The target is a DUF1659 domain-containing protein from Evansella.

Target sequence: MGDLTSTRLSVVYIADYTTDGDPVFKVRQFRNILPQASNENLFNAAVAISSLQQHELHRVERNNSYELAE

Starting antibody Fv, with heavy (HC) and light (LC) chains each numbered sequentially: VH: QVQLQQSGPGLVKPSQTLSLTCTVAGGSISRKYTNWSWIRQPAGKGLEWIGRIRKNGITNYNPSLKSRVTISVDTSKNQFSLRLSSVTAEDTAVYYCARAYIIDDTGSYYMDVWGKGTTVTVSS VL: AIRMTQSPSSLSASVGDRVTITCQASQDVWIDLNWYQQKPGKAPKLLIYVADKLETGVPSRFSGSGFGTDFTFTISSLQPEDIATYYCQQSDGWPWTFGQGTKLEIK

Predicted starting complex, target first:
């Protein structure tokens, strides 16, 4: 496994629905996330952030990037 | 090209109900990613958003007006309507209808098509 | 409700001038900020959506920028037909709210 170089947190809200009833998403992405932050802490942070706005929280995503070495 | 055609009386007596209709021409009120809004503007003043409706009847209203406002949609007539009850002189304004479009993944709205406005005067 | 404050409330500028209008939100609205032009006796017309995107058919002298709470609208070279009142509007939260407007005149 290469060195973890960055972590991003995506907080996905449902902003509204289409006329057909499909959800329309609003994705807010937070960069500069400490790579050693636990998934539990990131989820709790996302829930707290979600409580400061009106749209329904749909899901929380973590994306890690790794630098590969020879 | 979508156009919004407004109709309704321009004079309403205090305590009565203001009723306006907006007809969608050149397109469908059921278009995916759209909803339909009412906005008002007192003479010489700024814009106040009243509320919106989606084709399926889901609404959001400005809290300042929510006890008095009803927005409805009639898909068979390609129309949506505003009712504002118990009007006073403070409700005198130009009333606009507008189409709002929402962008997937950003979840951002903008109002890209507007009616020409209906001047409503609340007077004895 | 999210308050939108525009600056200035009015301004006069000469043809060819660069005009800048600012809009400040009382809380973070991300990129959910639109700009409308309203000429006397007419309905508002969308110019800029999602902070910086130019609506189809709008001249390239109009532009927008910003993120979060602070947004800027610019006319790079003022034209006589740009006499209007300009409004910012946030669409991040219900109710949607407009700035108080900026009246632009040609001197």
């Amino acid at each position: 496994m290469g060195d973890l170089t960055s972590t991003r947190l995506s907080v996905v809200y449902i902003a509204d629905y289409t006329t057909d009833g499909d959800p329309v998403f609003k994705v807010r992405q937070f960069r500069n996330i400490l790579p050693q932050a636990s998934n539990e802490n990131l989820f709790n942070a996302a829930v707290a952030i979600s409580s400061l706005q009106q749209h329904e929280l749909h899901r929380v995503e973590r994306n890690n990037s790794y630098e590969l070495a020879e | 090209q979508v156009q919004l055609q407004q109709s309704g009386p321009g004079l309403v007596k205090p305590s009565q109900t203001l009723s306006l209709t907006c007809t969608v021409a050149g397109g469908s009120i059921s278009r995916k990613y759209t909803n339909w809004s009412w906005i008002r503007q007192p003479a010489g003043k700024g814009l106040e958003w009243i509320g919106r409706i989606r084709k399926n009847g889901i609404t959001n209203y400005n809290p300042s007006l929510k006890s008095r406002v009803t927005i409805s949609v009639d898909t068979s007539k390609n129309q949506f309507s505003l009712r504002l009850s118990s009007v006073t002189a403070e409700d005198t304004a130009v009333y606009y209808c507008a189409r709002a479009y929402i962008i997937d993944d950003t979840g951002s709205y903008y109002m890209d098509v507007w009616g020409k406005g209906t001047t409503v005067t609340v007077s004895s | 409700a999210i308050r939108m404050t525009q600056s200035p409330s009015s301004l006069s500028a000469s043809v060819g001038d660069r005009v800048t209008i600012t809009c400040q939100a009382s809380q973070d609205v991300w990129i959910d900020l639109n700009w409308y032009q309203q000429k006397p006796g007419k309905a508002p017309k969308l110019l800029i959506y999602v902070a910086d995107k130019l609506e189809t058919g709008v001249p390239s002298r109009f532009s927008g920028s910003g993120f979060g709470t602070d947004f800027t609208f610019t006319i790079s070279s003022l034209q006589p037909e740009d006499i209007a009142t300009y409004y910012c509007q946030q669409s991040d939260g219900w109710p949607w709210t407009f700035g108080q407007g900026t009246k632009l005149e040609i001197k």

Every structure here, and every verdict on how a mutation affects binding, is computed rather than measured.

In the starting design, the HC Ser30 backbone hydrogen-bonds to target Thr19, HC Asp104 and Asp105 bond to the backbone around target Phe25, and LC Asp92 forms a salt bridge with target Lys26. What do HC Ser30→Gly, Asp104→Leu and Asp105→Asn do together with LC Asp92→Gln?

Prediction: The modelled interaction gets much weaker, and the starting design remains the current lead. No reliable binding arrangement emerges. Removing acidic side chains near a positively charged target strand may be responsible.

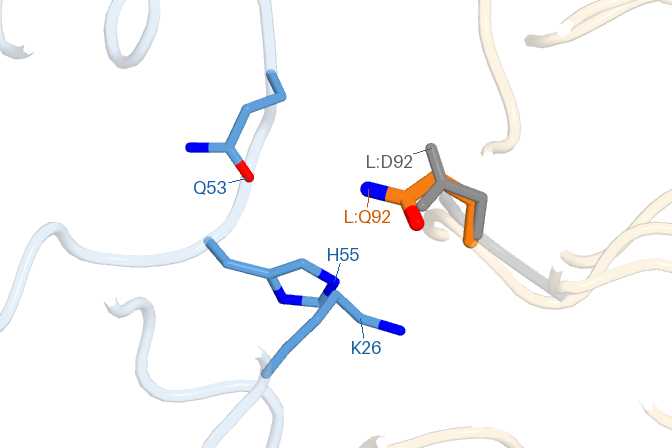
LC Asp92→Gln, with the old side chain gray, the new one orange, and target Lys26, Gln53 and His55 blue. The close-ups each come from a single predicted structure, whose polar contacts are dashed; the text counts only contacts that most of the models share.

HC Arg54 pairs with target Asp16 and contacts Tyr17, while HC Tyr109 hydrogen-bonds to that same aspartate. HC Ile58 has no stable contact, and LC Gly93 grazes target Gln54. What follows from HC Arg54→Leu, Ile58→Leu and Tyr109→His with LC Gly93→Glu?

Prediction: Predicted binding is stronger, and this mutant becomes the current lead. HC Leu54 rests against target Tyr17, HC His109 keeps the hydrogen bond, LC Glu93 lies against target Gln54, and HC Ile102 reaches target Asp16. The added packing may outweigh the lost salt bridge, though no single mutation can be credited.

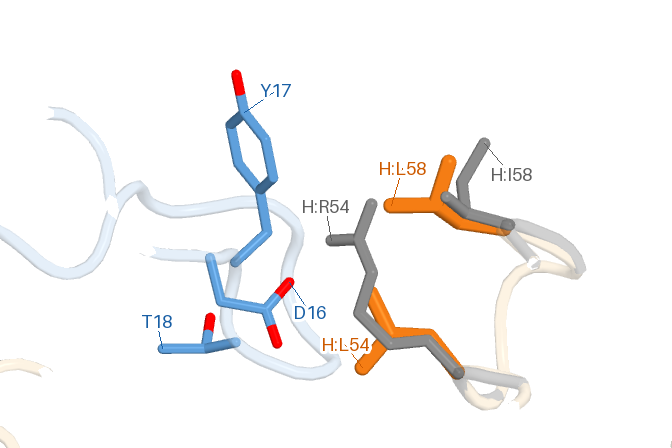
HC Arg54→Leu and Ile58→Leu beside target Asp16, Tyr17 and Thr18.

HC Lys32 and Tyr33 sit against target Thr18, with the tyrosine also covering target Val24. HC Leu54 and, more faintly, Leu58 touch target Tyr17. How do HC Lys32→Tyr, Tyr33→Ile, Leu54→Asn and Leu58→Val fare?

Prediction: They are predicted to weaken binding greatly and are dropped. The mutant cannot be placed with confidence. Losing the HC Tyr33 ring and the nonpolar HC Leu54 plausibly strips away useful packing.

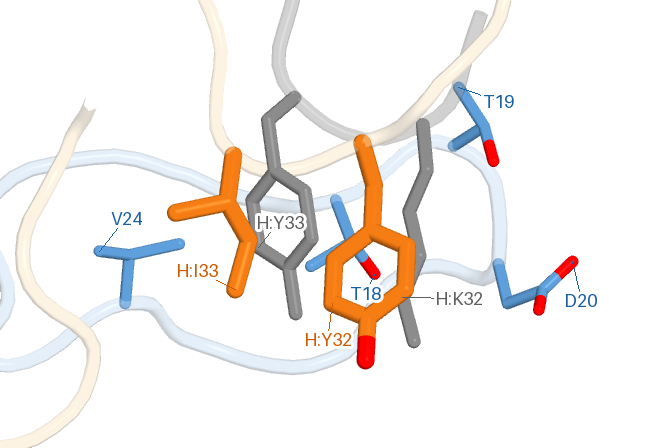
HC Lys32→Tyr and Tyr33→Ile near target Thr18, Thr19, Asp20 and Val24.

HC Tyr33 contacts target Thr18 and Val24. HC Asp104 and Asp105 brush target Phe25, which shares a backbone hydrogen bond with HC Gly107. What about HC Tyr33→His, Asp104→Met, Asp105→Asn and Gly107→Met?

Prediction: The current lead stays, as predicted binding is far weaker and the docking is uncertain. Glycine lets backbones approach closely, so a methionine in its place may crowd the target strand.

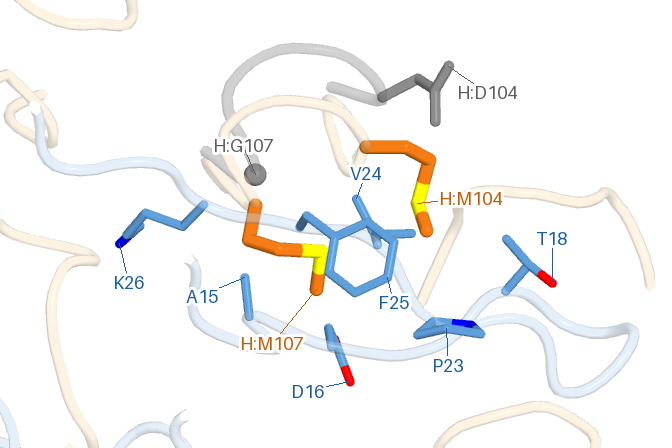
HC Gly107→Met and Asp104→Met, overlaid on the earlier pose, near target Val24, Phe25 and Lys26.

HC Arg52 forms a salt bridge with target Asp16, as LC Asp92 does with target Lys26. What is the effect of HC Arg52→Ser with LC Asp92→Asn?

Prediction: Modelled binding falls sharply, and neither mutation is kept. No dependable complex is found. Both replacements are polar but neutral, which suggests that charge matters at one or both sites.

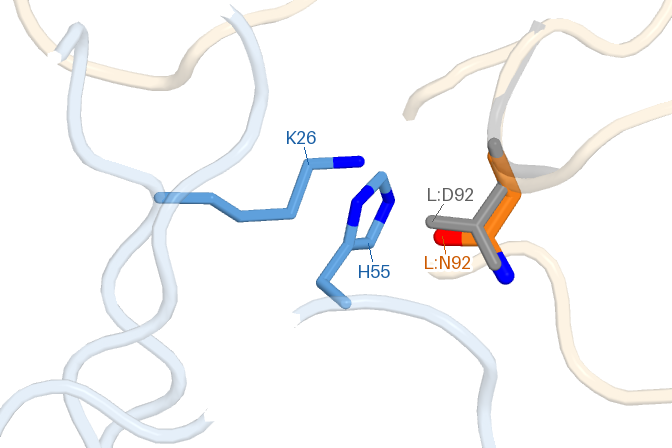
LC Asp92→Asn, overlaid on the earlier pose, with target Lys26 and His55.

HC Lys55 leans on target Thr19, HC Asp104 skims target Val24, LC Asp92 pairs with target Lys26, and the LC Trp94 backbone bonds to target Gln54. What comes of HC Lys55→Met and Asp104→Trp with LC Asp92→Leu and Trp94→Thr?

Prediction: Predicted binding is much weaker, so the current lead is unchanged. The new contacts cannot be read reliably, but the missing negative charge at LC 92 is again a suspect.

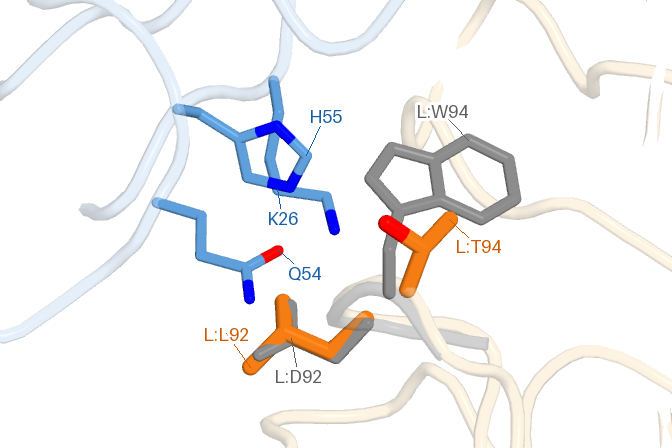
LC Asp92→Leu and Trp94→Thr, overlaid on the earlier pose, with target Lys26, Gln54 and His55.

HC Arg52 and Ile102 both meet target Asp16, and the isoleucine also touches target Val24. LC Asp92 and Glu93 engage target Lys26 and Gln54, respectively. How does binding respond to HC Arg52→Met and Ile102→Tyr with LC Asp92→Gly and Glu93→Asn?

Prediction: The modelled interaction gets far weaker, with no convincing placement, and the mutant is set aside. The charges behind the bridges to target Asp16 and Lys26 are gone, which could explain the loss whether or not the tyrosine fits.

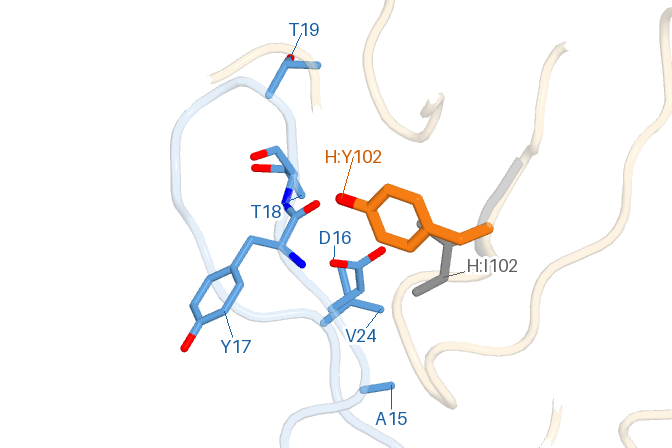
HC Ile102→Tyr, overlaid on the earlier pose, near target Asp16, Thr18 and Val24.

HC Arg31 only grazes target Thr19, while HC Lys55 rests against it. What happens with HC Arg31→Glu and Lys55→Gly?

Prediction: The pair is predicted to strengthen binding and is carried forward. Both new residues make only faint contact, but HC Lys32 gains packing with target Asp20 and a salt bridge to Asp22, and HC Asn56 bonds to the target Thr19 backbone. Glycine's flexibility, or less repulsion among the binder's positive charges, may let these neighbors settle.

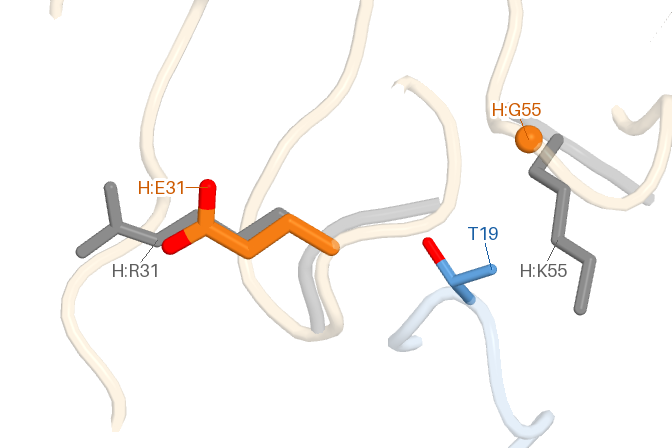
HC Lys55→Gly and Arg31→Glu around target Thr19.

HC Asp105 lightly touches target Phe25, and LC Asp32 makes a salt bridge with target Lys26. What do HC Asp105→Ser and LC Asp32→Glu do?

Prediction: Predicted binding is about the same, and the current lead is retained. HC Ser105 has no lasting contact, while LC Glu32 keeps the bridge and lies along the lysine. Preserving that charge probably makes the longer side chain acceptable.

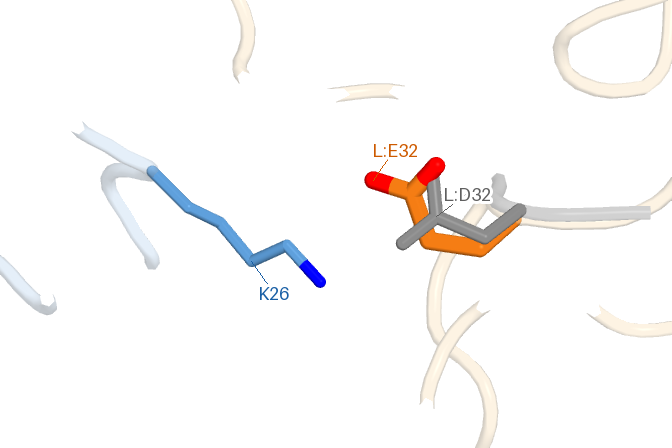
LC Asp32→Glu beside target Lys26.

HC Leu54 now lies against target Thr18 and Thr19, and LC Glu93 against target Gln53 and Gln54. HC Gly55 and Asp105 make only glancing contacts. What results from HC Leu54→Ser, Gly55→Lys and Asp105→Ser with LC Glu93→Gly?

Prediction: Binding is predicted to be much weaker, and the set is discarded. HC Lys55 regains target Thr19, but HC Ser54 and LC Gly93 give up their packing, and HC Lys32 loses target Asp20 and Asp22. These losses seem likelier causes than HC Ser105, which was tolerated before.

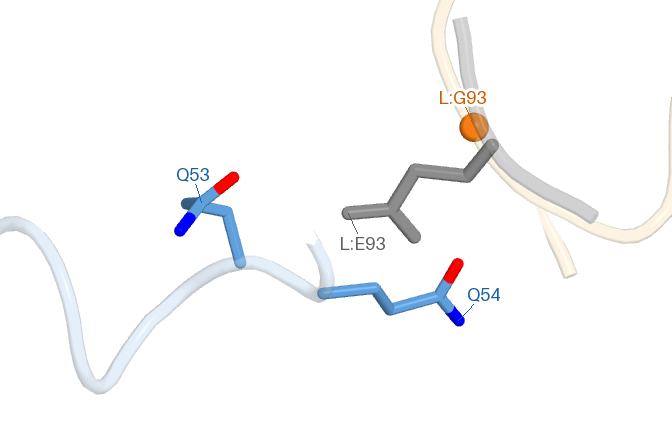
LC Glu93→Gly beside target Gln53 and Gln54.

HC Ser30 brushes target Thr19, HC Lys32 and Arg52 pair with target Asp22 and Asp16, respectively, and the LC Trp94 backbone bonds to target Gln54. How do HC Ser30→Ile, Lys32→Ser and Arg52→Glu fare with LC Trp94→Leu?

Prediction: The modelled interaction weakens greatly, leaving no trustworthy structure, and the current lead holds. A glutamate at HC 52 would face target Asp16, probably turning attraction into repulsion.

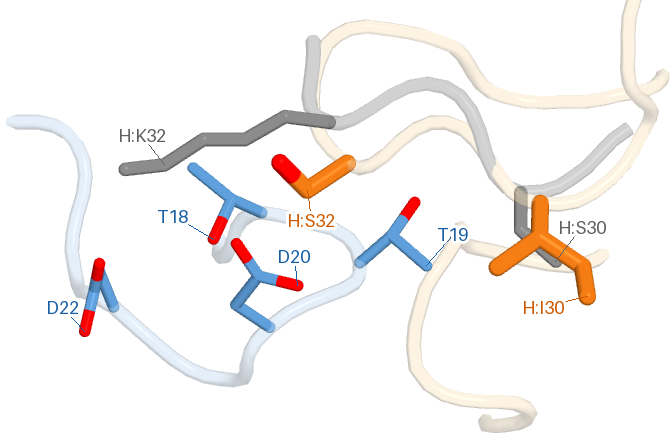
HC Lys32→Ser and Ser30→Ile, overlaid on the earlier pose, with target Thr18, Thr19, Asp20 and Asp22.

HC Asp104 skims target Val24 and Phe25, and LC Ile31 has no regular target partner. What follows from HC Asp104→Glu and LC Ile31→Gly?

Prediction: Computed binding hardly changes, and the pair is not adopted. Both positions stay peripheral. HC Lys32 gains a salt bridge to target Asp20 while HC Gly107 loses its backbone bond to target Phe25, perhaps an even trade.

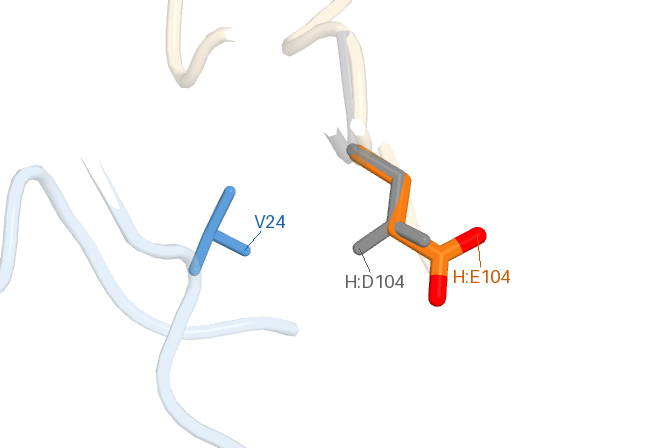
HC Asp104→Glu near target Val24.

HC Ser30 grazes target Thr19, HC Leu54 covers target Thr18 and Thr19, HC Ile102 meets target Asp16 and Val24, and HC Gly107 bonds to target Phe25. What about HC Ser30→Leu, Leu54→Gly, Ile102→Met and Gly107→Lys?

Prediction: Predicted binding is far weaker, so none is kept. HC Leu30 settles against target Thr19, but HC Gly54 and Lys107 lose steady contact, and HC Met102 holds target Asp16 without Val24. A poorer fit along the target strands is the likely cost.

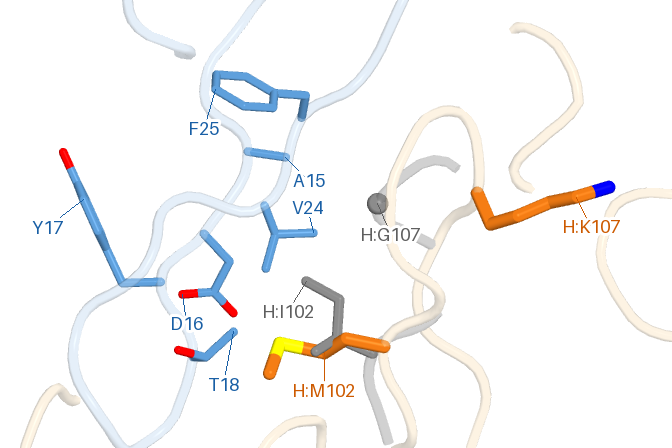
HC Ile102→Met and Gly107→Lys near target Asp16, Val24 and Phe25.

HC Asp105 brushes target Phe25, LC Asp32 pairs with target Lys26, and LC Ile31 and Ala51 lack stable contacts. What is the effect of HC Asp105→Ser with LC Ile31→Gly, Asp32→Glu and Ala51→Thr?

Prediction: The modelled interaction gets stronger, making this the current lead. LC Glu32 switches to target Arg28, which gains a salt bridge from LC Asp92 and loses that from LC Asp28. LC Trp30 also reaches target Phe30. This rearrangement may explain the gain. All but LC Ala51→Thr appeared in neutral mutants, so either that mutation, which makes no steady contact, or the combination may be responsible.

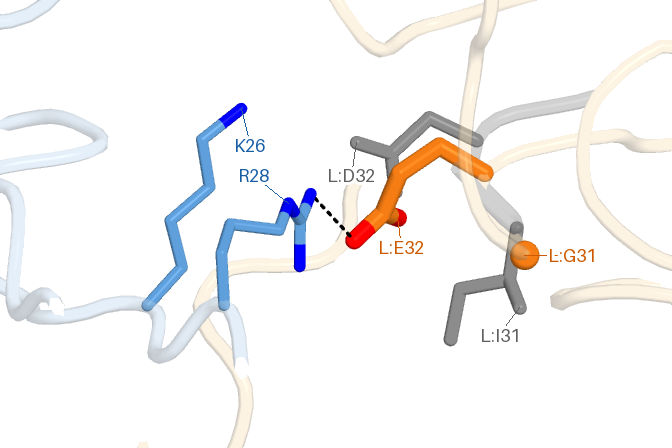
LC Asp32→Glu and Ile31→Gly with target Lys26 and Arg28.

The HC Ser30 backbone bonds to target Thr19, HC Lys32 contacts target Thr18 through Asp20 and pairs with Asp22, and HC Glu31 and Thr106 barely reach the target. What comes of HC Ser30→Met, Glu31→Leu, Lys32→Thr and Thr106→Ile?

Prediction: Predicted binding stays roughly level, and the current lead stands. HC Met30 keeps the backbone bond, HC Thr32 retains only target Thr18, and HC Tyr33 gains target Val24. The lysine's salt bridge appears dispensable here.

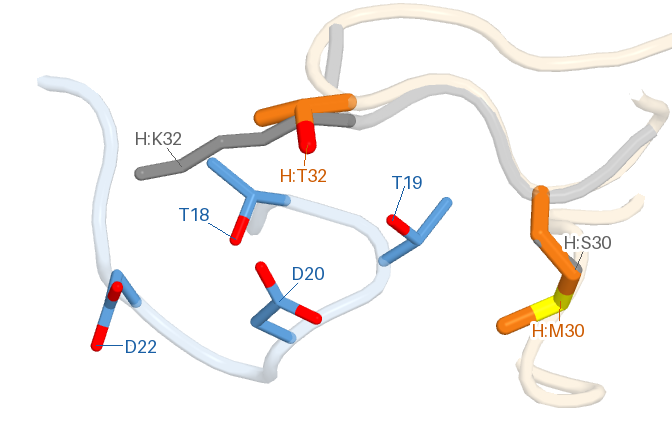
HC Lys32→Thr and Ser30→Met beside target Thr18, Thr19, Asp20 and Asp22.

HC Leu54 and Leu58 now skim the area around target Tyr17, HC His109 bonds to target Asp16, and LC Glu93 rests on target Gln54. How do HC Leu54→Ser, Leu58→Ile and His109→Tyr fare with LC Glu93→Gly?

Prediction: They are predicted to weaken binding and are left behind. HC Tyr109 keeps the hydrogen bond and HC Ile58 meets target Tyr17, but HC Ser54 disengages, LC Gly93 barely reaches target Gln54, and LC Asp92 loses target Lys26. The looser LC contacts may account for the decline.

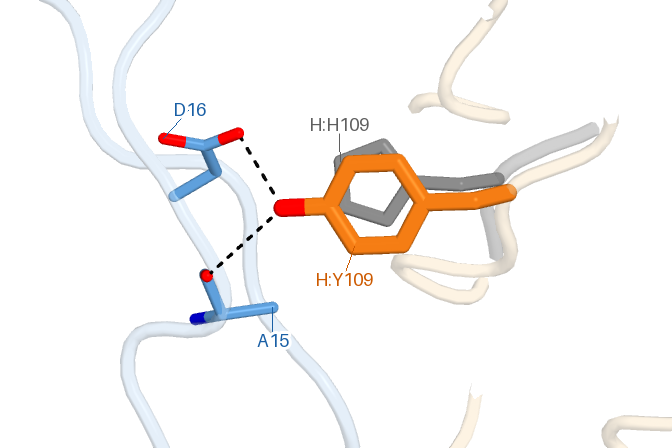
HC His109→Tyr beside target Ala15 and Asp16.

HC Thr34 faintly touches target Thr19, as HC Asp104 does target Val24 and Phe25. What do HC Thr34→Asp and Asp104→Glu do?

Prediction: The modelled interaction is essentially unchanged, and neither is adopted. LC Trp94 adds packing against target Gln54, but both mutated residues remain marginal, which probably explains the lack of effect.

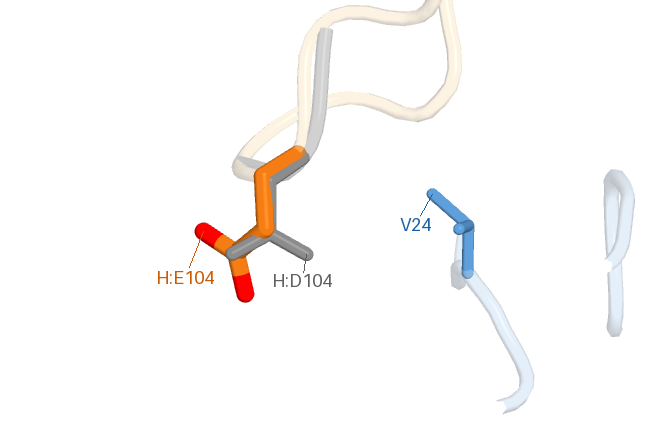
HC Asp104→Glu next to target Val24.

HC Leu54 skims target Tyr17 through Thr19, LC Trp30 covers target Arg28 and Phe30, LC Asp92 bridges target Lys26 and Arg28, and LC Glu93 meets target Gln54. What follows from HC Leu54→Val with LC Trp30→Tyr, Asp92→Glu and Glu93→Asp?

Prediction: Predicted binding is comparable, and the current lead stays. HC Val54 contacts target Thr19, LC Tyr30 keeps target Arg28, LC Glu92 preserves the salt bridges, and LC Asp93 engages target Gln53 and Gln54. Each replacement keeps its chemical class, which seems to matter more here than exact size.

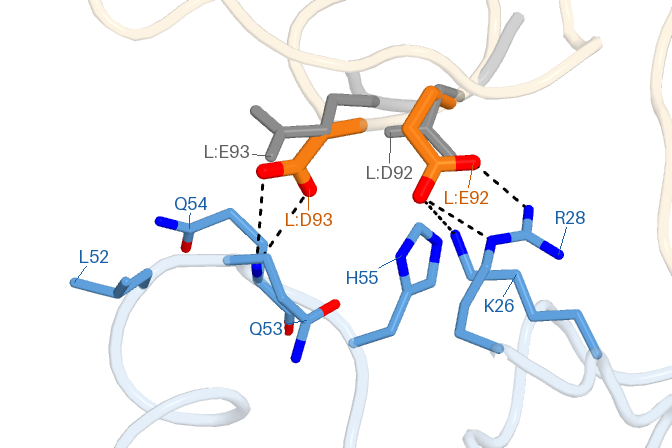
LC Asp92→Glu and Glu93→Asp with target Lys26, Arg28, Gln53, Gln54 and His55.

The best design overall carries HC Arg31→Glu, Arg54→Leu, Lys55→Gly, Ile58→Leu, Asp105→Ser and Tyr109→His, with LC Ile31→Gly, Asp32→Glu, Ala51→Thr and Gly93→Glu. Its predicted binding is much stronger than that of the starting design, and its interface is modelled with moderate confidence.

Final sequence: VH: QVQLQQSGPGLVKPSQTLSLTCTVAGGSISEKYTNWSWIRQPAGKGLEWIGRILGNGLTNYNPSLKSRVTISVDTSKNQFSLRLSSVTAEDTAVYYCARAYIIDSTGSHYMDVWGKGTTVTVSS VL: AIRMTQSPSSLSASVGDRVTITCQASQDVWGELNWYQQKPGKAPKLLIYVTDKLETGVPSRFSGSGFGTDFTFTISSLQPEDIATYYCQQSDEWPWTFGQGTKLEIK

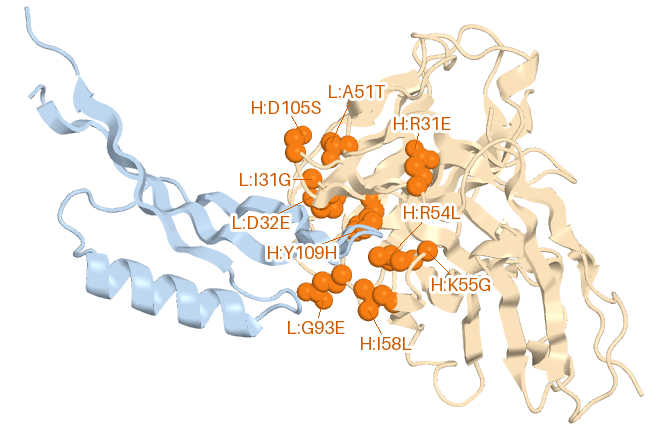
The final complex, with the target pale blue, the binder pale orange, and side chains that differ from the start as orange spheres.

The predictions favor a binder that complements the charges on the target's strands. Target Asp16 calls for a positive HC Arg52 and a hydrogen-bonding histidine or tyrosine at HC 109. Target Lys26 and Arg28 suit acidic residues at LC 92 and LC 32, with an aromatic ring at LC 30 against the arginine.

Around these, the predictions favor leucine or valine at HC 54, tyrosine at HC 33 against target Thr18, isoleucine at HC 102 against target Val24, and glycine at HC 107 beside the target Phe25 backbone. Glutamate or aspartate at LC 93 suits the loop at target Gln54. HC 30, 31, 32 and 106 appear more accommodating.

The changes to avoid are removing the charge at HC 52 or LC 92, placing a small polar residue or glycine at HC 54, and adding bulk at HC 107. Each consistently accompanies weaker predicted binding, though always alongside other mutations, so their individual roles remain inferences.